The starting design is a 125-residue nanobody that has no confidently predicted pose on its target, an HMA domain-containing protein from Bacteroidota. All structures and binding outcomes here are computational estimates, and none has been measured.

Target: MAQQIKLKTNVKCGACVTAITPAMNALNASHWEVDLKSPDRILTVEGETAAAEIMAALEKSGYKGESI

Starting design: QVQLVESGGGSVQAGGSLRLSCAASGTVDDIVTMGWFRQAPGKEREGVAALLVEGGITYYADSVKGRFTVSLDNAKNTVYLQMNSLKPEDTALYYCAAAVIYRSRPLRPSSYDYWGQGTQVTVSA

In silico complex, binder last:
Amino acid sequence: MAQQIKLKTNVKCGACVTAITPAMNALNASHWEVDLKSPDRILTVEGETAAAEIMAALEKSGYKGESI
Amino acid sequence: QVQLVESGGGSVQAGGSLRLSCAASGTVDDIVTMGWFRQAPGKEREGVAALLVEGGITYYADSVKGRFTVSLDNAKNTVYLQMNSLKPEDTALYYCAAAVIYRSRPLRPSSYDYWGQGTQVTVSA
Repeated sequence: MAQQIKLKTNVKCGACVTAITPAMNALNASHWEVDLKSPDRILTVEGETAAAEIMAALEKSGYKGESI
Repeated sequence: QVQLVESGGGSVQAGGSLRLSCAASGTVDDIVTMGWFRQAPGKEREGVAALLVEGGITYYADSVKGRFTVSLDNAKNTVYLQMNSLKPEDTALYYCAAAVIYRSRPLRPSSYDYWGQGTQVTVSA
């Protein structure tokens, strides 16, 4: 079941993407992406991952996410 | 809006080296990831190497680790693939690709938005 979750984030740059990658890759997700060109730095996650798990992964890496 | 032109392909004997280049033009400031892919006849296109433009993080297929190096010249908007210790199984059409969104699997073709036409690499035994 491919579900898509979008979060607003404070991920600002390529180095920030590198920092969140270990925790994001530990999620049970088939895909994730970050649109750094968007004002809200939208993180999109596909798979069987809940919004709470994604927010926890961001917090482990020193970042924050807000459900849309 | 992004155009990619590969060069540097050719024929070499096993154990030889080649350096591929990919010049990007158009809206190049939008590019966040550059990748190299290859496709041998009768096979699916496979990821070879990729580079995140900011931060410089690189990814390599297991089959090329230690032999291939991806690098970027920001001043020329050109990504390179240095291929050393070439083997006949490296024979393929090599493609450059660019993405404008960071995606989690940079060695998958579906992670890229723009593609070059390809440059042929042939490695003889």

Residues are numbered sequentially along each chain, not by an antibody scheme. Every mutation is in the nanobody, and each mutant is built on and compared with the reference, the best design so far.

Q: What do Ile101Arg and Ser104Tyr do together in CDR3?

A: Predicted affinity is lower. The pair adds a positive charge and a large ring, but neither design has a reliable pose, so contacts cannot explain the drop.

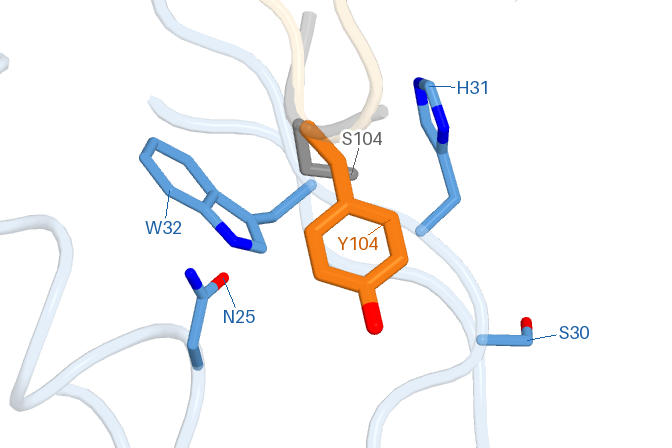
Ser104Tyr near target Asn25, Ser30, His31 and Trp32, with the old side chain gray, the new one orange and target residues blue. Dashes in these pictures mark polar contacts in a single prediction; the text follows the consensus of the predictions, so the two can differ.

Q: What about Arg103His, also in CDR3?

A: It ranks lower. A long, charged side chain becomes a shorter, mostly neutral ring, and the pose remains too uncertain to interpret.

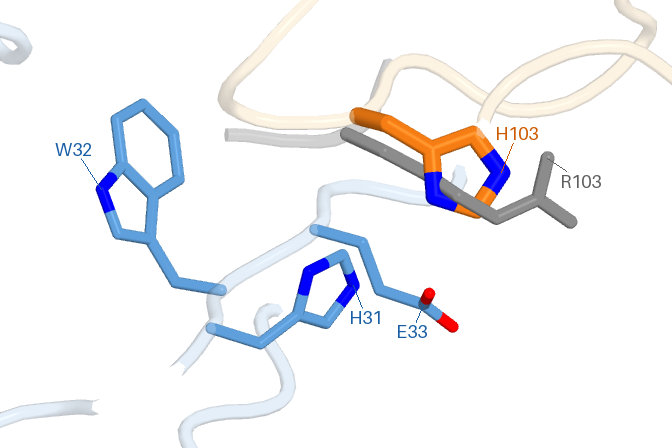
Arg103His with target His31, Trp32 and Glu33.

Q: How does Glu54Leu in CDR2 fare alongside Ser104Leu?

A: The predicted effect is negative. Both polar side chains turn hydrophobic, and there is still no dependable pose to show why that hurts.

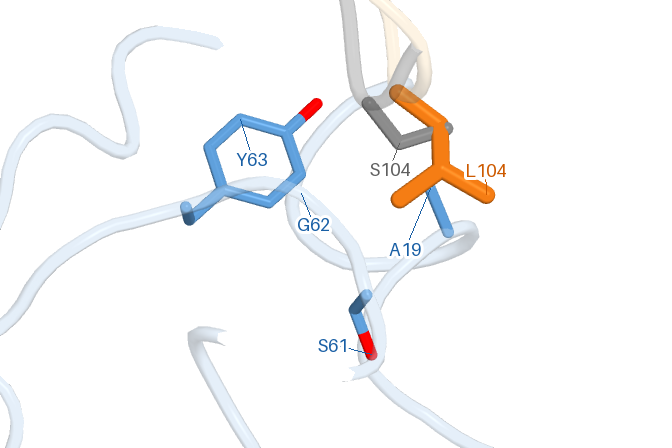
Ser104Leu near target Ala19, Ser61, Gly62 and Tyr63, with the old binder laid onto the new pose.

Q: What happens with Glu54Asp and Tyr102Phe?

A: The modelled interaction gets much stronger, and this mutant becomes the reference. A confident pose appears. Asp54 rests against Gly14 in a target helix and hydrogen bonds to its backbone. Phe102 lies against target Val17 and Trp32 and pairs its backbone with Val34 in a target strand. The shorter acid may fit the helix better, and a phenyl ring suits those hydrophobic neighbours, but neither mutation can be credited alone.

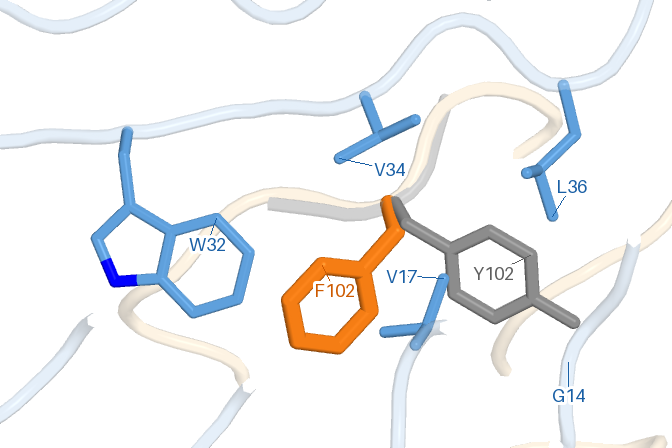
Tyr102Phe among target Gly14, Val17, Trp32, Val34 and Leu36.

Q: What comes of combining Leu52Tyr in CDR2 with Arg103Lys?

A: Predicted affinity is far lower, and the pose becomes uncertain. In the reference, Leu52 sits against target Gly14, Val17 and Thr18, while Arg103 lies along target His31 and Glu33 and forms a salt bridge with the latter. Tyrosine may crowd the helix, or lysine, despite keeping the charge, may not replace arginine's broad, flat tip.

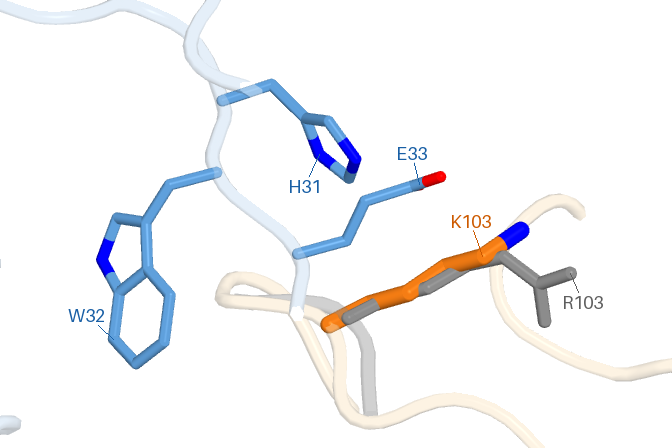
Arg103Lys with target His31, Trp32 and Glu33.

Q: And Asp30Glu in CDR1, paired with Ser104Thr?

A: This mutant ranks much lower and has no reliable pose. Asp30 only grazes target Lys37, whereas Ser104 nestles against target Trp32 and hydrogen bonds to its backbone. Threonine's branch might disturb that close fit, though the pair leaves the cause open.

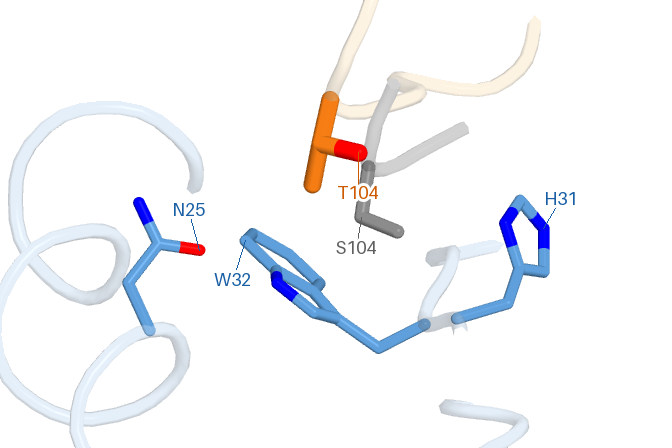
Ser104Thr beside target Asn25, His31 and Trp32.

Q: What if the same positions take Asp30Pro and Ser104Asn?

A: The modelled interaction gets weaker. Asn104 keeps serine's hydrogen bonds and packing with target Trp32, and both Pro30 and the binder's Asp29 now lean on target Lys37. These contacts do not account for the decline.

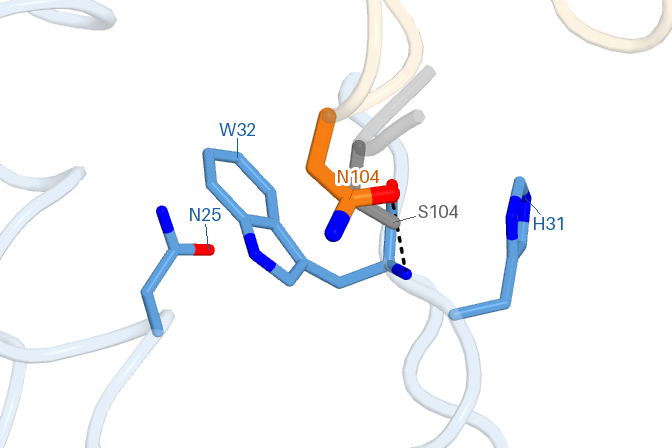
Ser104Asn beside target Asn25, His31 and Trp32.

Q: How do Gly55Trp in CDR2 and Ile101Gln turn out?

A: The predicted effect is strongly negative, with no confident pose left. Gly55 skims target Gly14, Ala15 and Thr18, where tryptophan probably lacks room. Ile101 lies across target Glu33 and Asp35, and glutamine may cover that strand less well. Either could be responsible.

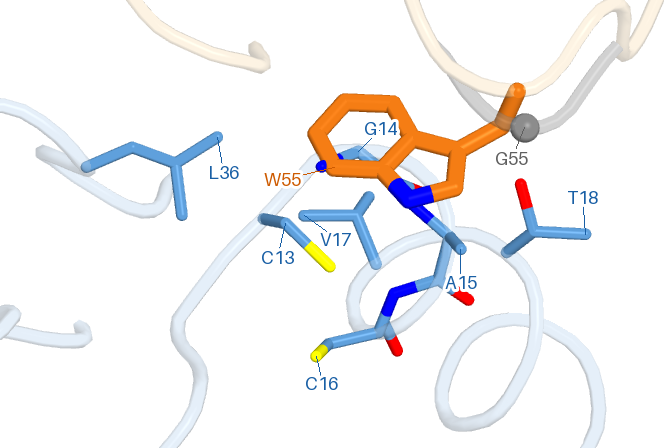
Gly55Trp near target Cys13 through Thr18 and Leu36, with the mutant laid onto the earlier design's pose.

Q: What does Asp54Leu do on its own?

A: Predicted affinity is much lower, and the pose is no longer dependable. Leucine is similar to aspartate in shape, but its side chain cannot hydrogen bond to the backbone of target Gly14. This suggests that the spot needs a polar group.

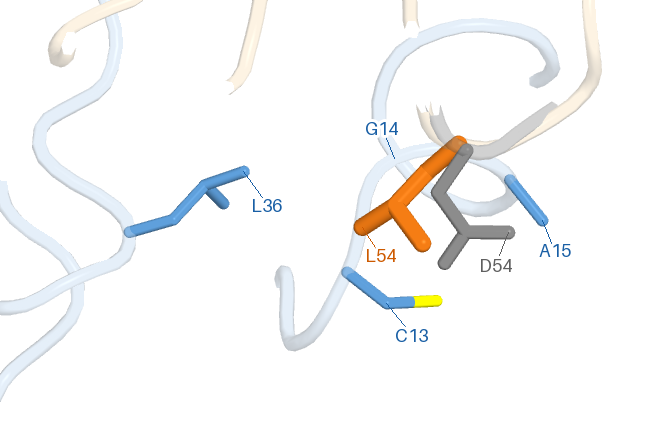
Asp54Leu near target Cys13, Gly14, Ala15 and Leu36, with the mutant laid onto the earlier design's pose.

Q: Where does Val32Ala in CDR1, together with Phe102Tyr, leave the design?

A: It ranks lower. Ala32 loses valine's contact with target Leu36, while Tyr102 keeps phenylalanine's contacts with target Val17, Trp32 and Val34. Elsewhere, Leu52 slips off target Val17, Asp54 reaches target Cys13, and Ile101 meets target Val34. Lost hydrophobic packing is a plausible cause, although the added hydroxyl may also carry a cost.

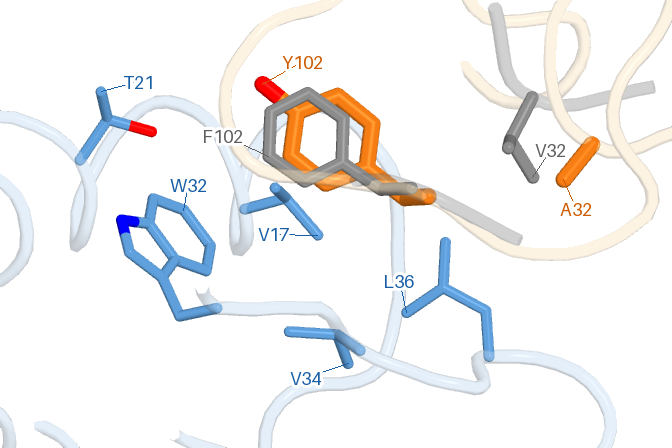
Phe102Tyr and Val32Ala with target Val17, Thr21, Trp32, Val34 and Leu36.

Q: What is the effect of Ile57Gln in CDR2 with Ser104Met?

A: Predicted affinity is higher, and both mutations are carried forward. Met104 gives up serine's side-chain hydrogen bond but keeps the backbone pairing with target Trp32, and it lies against both that residue and target His31. Its flexible, unbranched chain may suit these rings. Gln57 brushes only target Thr18, where isoleucine also brushed Thr21. The binder's Val32 gains target Lys37, while Leu52 loses target Val17. The gain belongs to the pair.

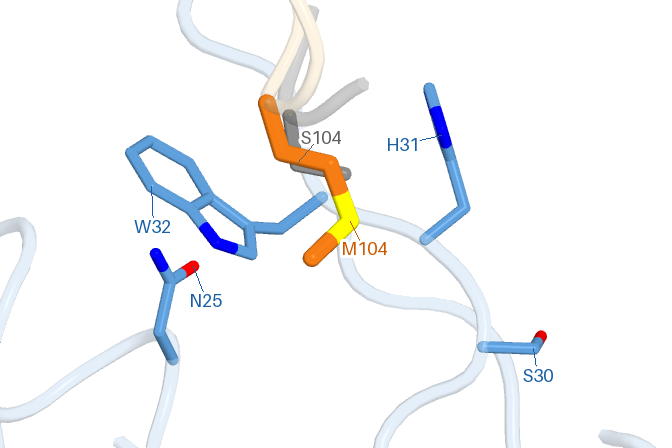
Ser104Met with target Asn25, Ser30, His31 and Trp32.

Q: What does Val53Leu change in CDR2?

A: The modelled interaction gets stronger, making this the reference. Val53 had no steady target contact, and Leu53 only just reaches target Gly14. Its neighbours change more: Leu52 regains target Val17, and Asp54 gains packing against target Cys13 and a backbone-to-backbone hydrogen bond with Gly14. Leucine probably acts indirectly, by adjusting how the loop sits.

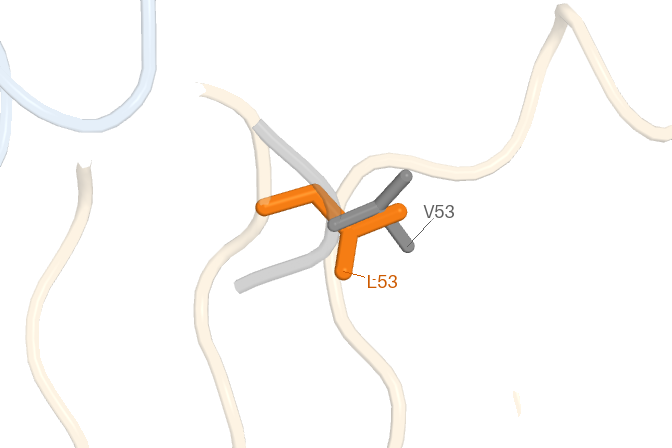
Val53Leu, with no target residue close enough to be drawn.

Q: How does the design respond to Gly55Asp?

A: It ranks far lower and loses its confident pose. Gly55 passes close to target Gly14 and Ala15. Together with the tryptophan mutant, this suggests that a side chain here crowds the helix, or that the loop needs glycine's backbone freedom.

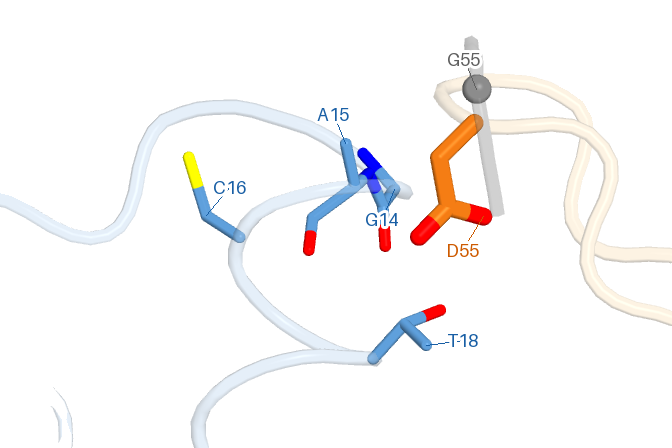
Gly55Asp near target Gly14, Ala15, Cys16 and Thr18, with the mutant laid onto the earlier design's pose.

Q: What about Asp54Pro?

A: The predicted effect is large and negative, and the pose becomes unreliable. In the reference, Asp54 contacts target Cys13 and makes backbone hydrogen bonds with target Gly14 and Ala15. Proline restricts the backbone and, like leucine, has no polar side chain, so it probably cannot hold this arrangement.

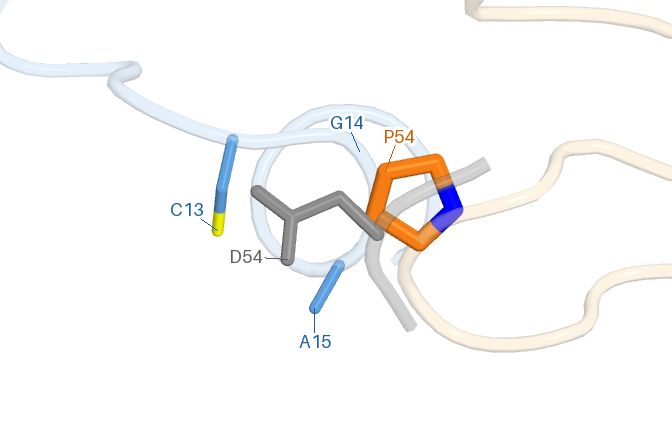
Asp54Pro with target Cys13, Gly14 and Ala15.

Q: What happens when Leu52Ala accompanies Gly55Asp?

A: Predicted affinity is again far lower, with no trustworthy pose. Alanine removes much of the side chain that covers target Gly14 and Val17. However, Gly55Asp causes a large drop by itself, so the effect of Leu52Ala remains unknown.

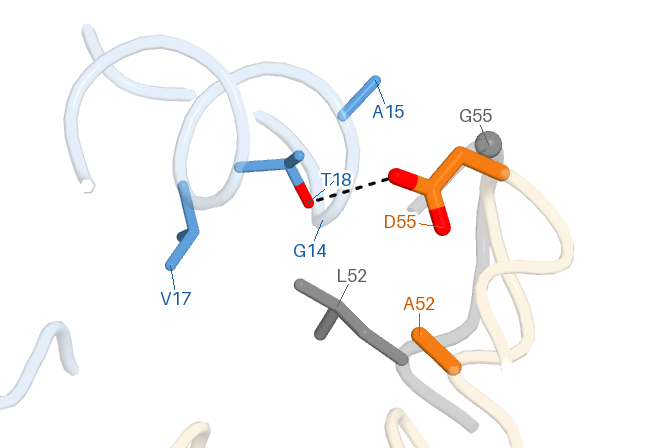
Leu52Ala and Gly55Asp with target Gly14, Ala15, Val17 and Thr18.

Q: How does Asp30Glu fare alone?

A: The ranking is about the same, so the reference stays. Either acid makes only glancing contact with target Lys37. This points to Ser104Thr as the likelier problem in the earlier pair, although the reference has changed since then.

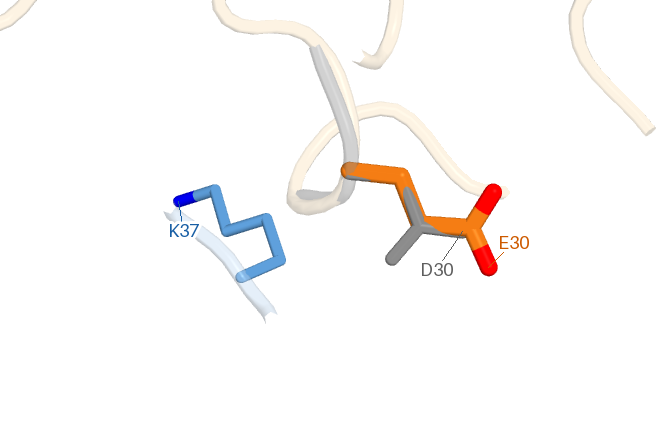
Asp30Glu beside target Lys37.

Q: And Asp29Asn, next door in CDR1?

A: Predicted affinity is essentially unchanged, and the mutation is not kept. Both residues hydrogen bond to target Lys37 through their own backbone, which may be why the charge matters little.

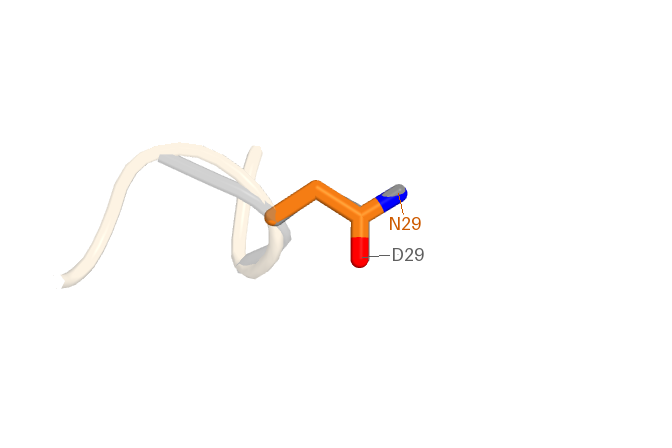
Asp29Asn, with no target residue close enough to be drawn.

Q: What do Ile31Val in CDR1 and Gly56Ser in CDR2 do together?

A: The modelled interaction gets much weaker. Val31 grazes target Lys37 just as isoleucine did. Gly56 lightly touched target Gly14, Ala15 and Thr18, whereas Ser56 presses against Ala15 and hydrogen bonds to its backbone. Asp54 gains a hydrogen bond to Ala15 and packing on Gly14, but loses its Cys13 contact and its backbone pairing with Gly14. Leu52 also leaves target Val17. Serine may displace the loop, though it is not tested alone.

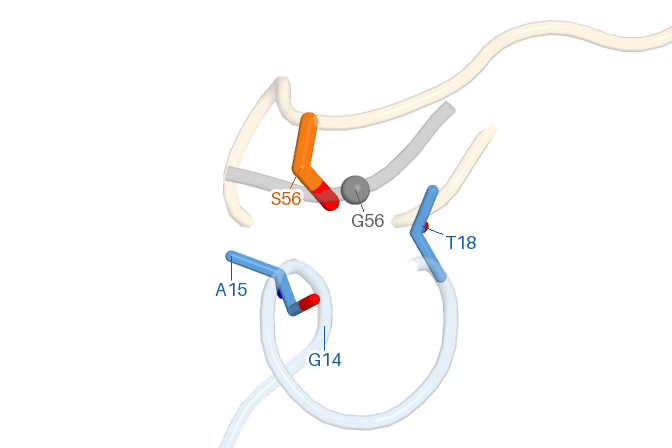
Gly56Ser with target Gly14, Ala15 and Thr18.

The best design overall carries Val53Leu, Glu54Asp, Ile57Gln, Tyr102Phe and Ser104Met. It ranks far higher than the start, and its predicted interface is confident.

Final design: QVQLVESGGGSVQAGGSLRLSCAASGTVDDIVTMGWFRQAPGKEREGVAALLLDGGQTYYADSVKGRFTVSLDNAKNTVYLQMNSLKPEDTALYYCAAAVIFRMRPLRPSSYDYWGQGTQVTVSA

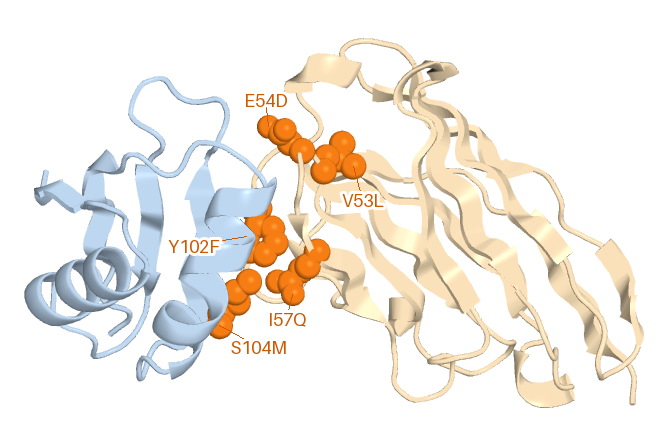
The final complex, with the target pale blue, the binder pale orange and the side chains that differ from the start as orange spheres.

Along the target's strand from Ser30 to Asp35, the predictions favor a CDR3 that pairs backbone to backbone, through Phe102 with target Val34 and Met104 with target Trp32. They favor an aromatic ring at binder position 102 against target Val17 and Trp32, and a flexible hydrophobic chain at 104 against target His31 and Trp32. Arg103 supplies a salt bridge to target Glu33, Ile101 covers target Glu33 and Asp35, and Arg105 hydrogen bonds to the backbone of target Ser30. Several of these preferences rest on paired mutations.

At the target's helix, the predictions favor a close-fitting CDR2: Leu52 on target Gly14 and Val17, leucine at 53 in support, a short polar Asp54 beside target Cys13 to Ala15, and Gln57 against target Thr18. In CDR1, Val32 offers hydrophobic contact with target Leu36 and Lys37, while positions 29 and 30 tolerate conservative swaps. The changes to avoid are leucine or proline at binder position 54, side chains at Gly55 and probably Gly56, and probably threonine at 104. An added contact is not enough if the rest of the loop shifts to make it.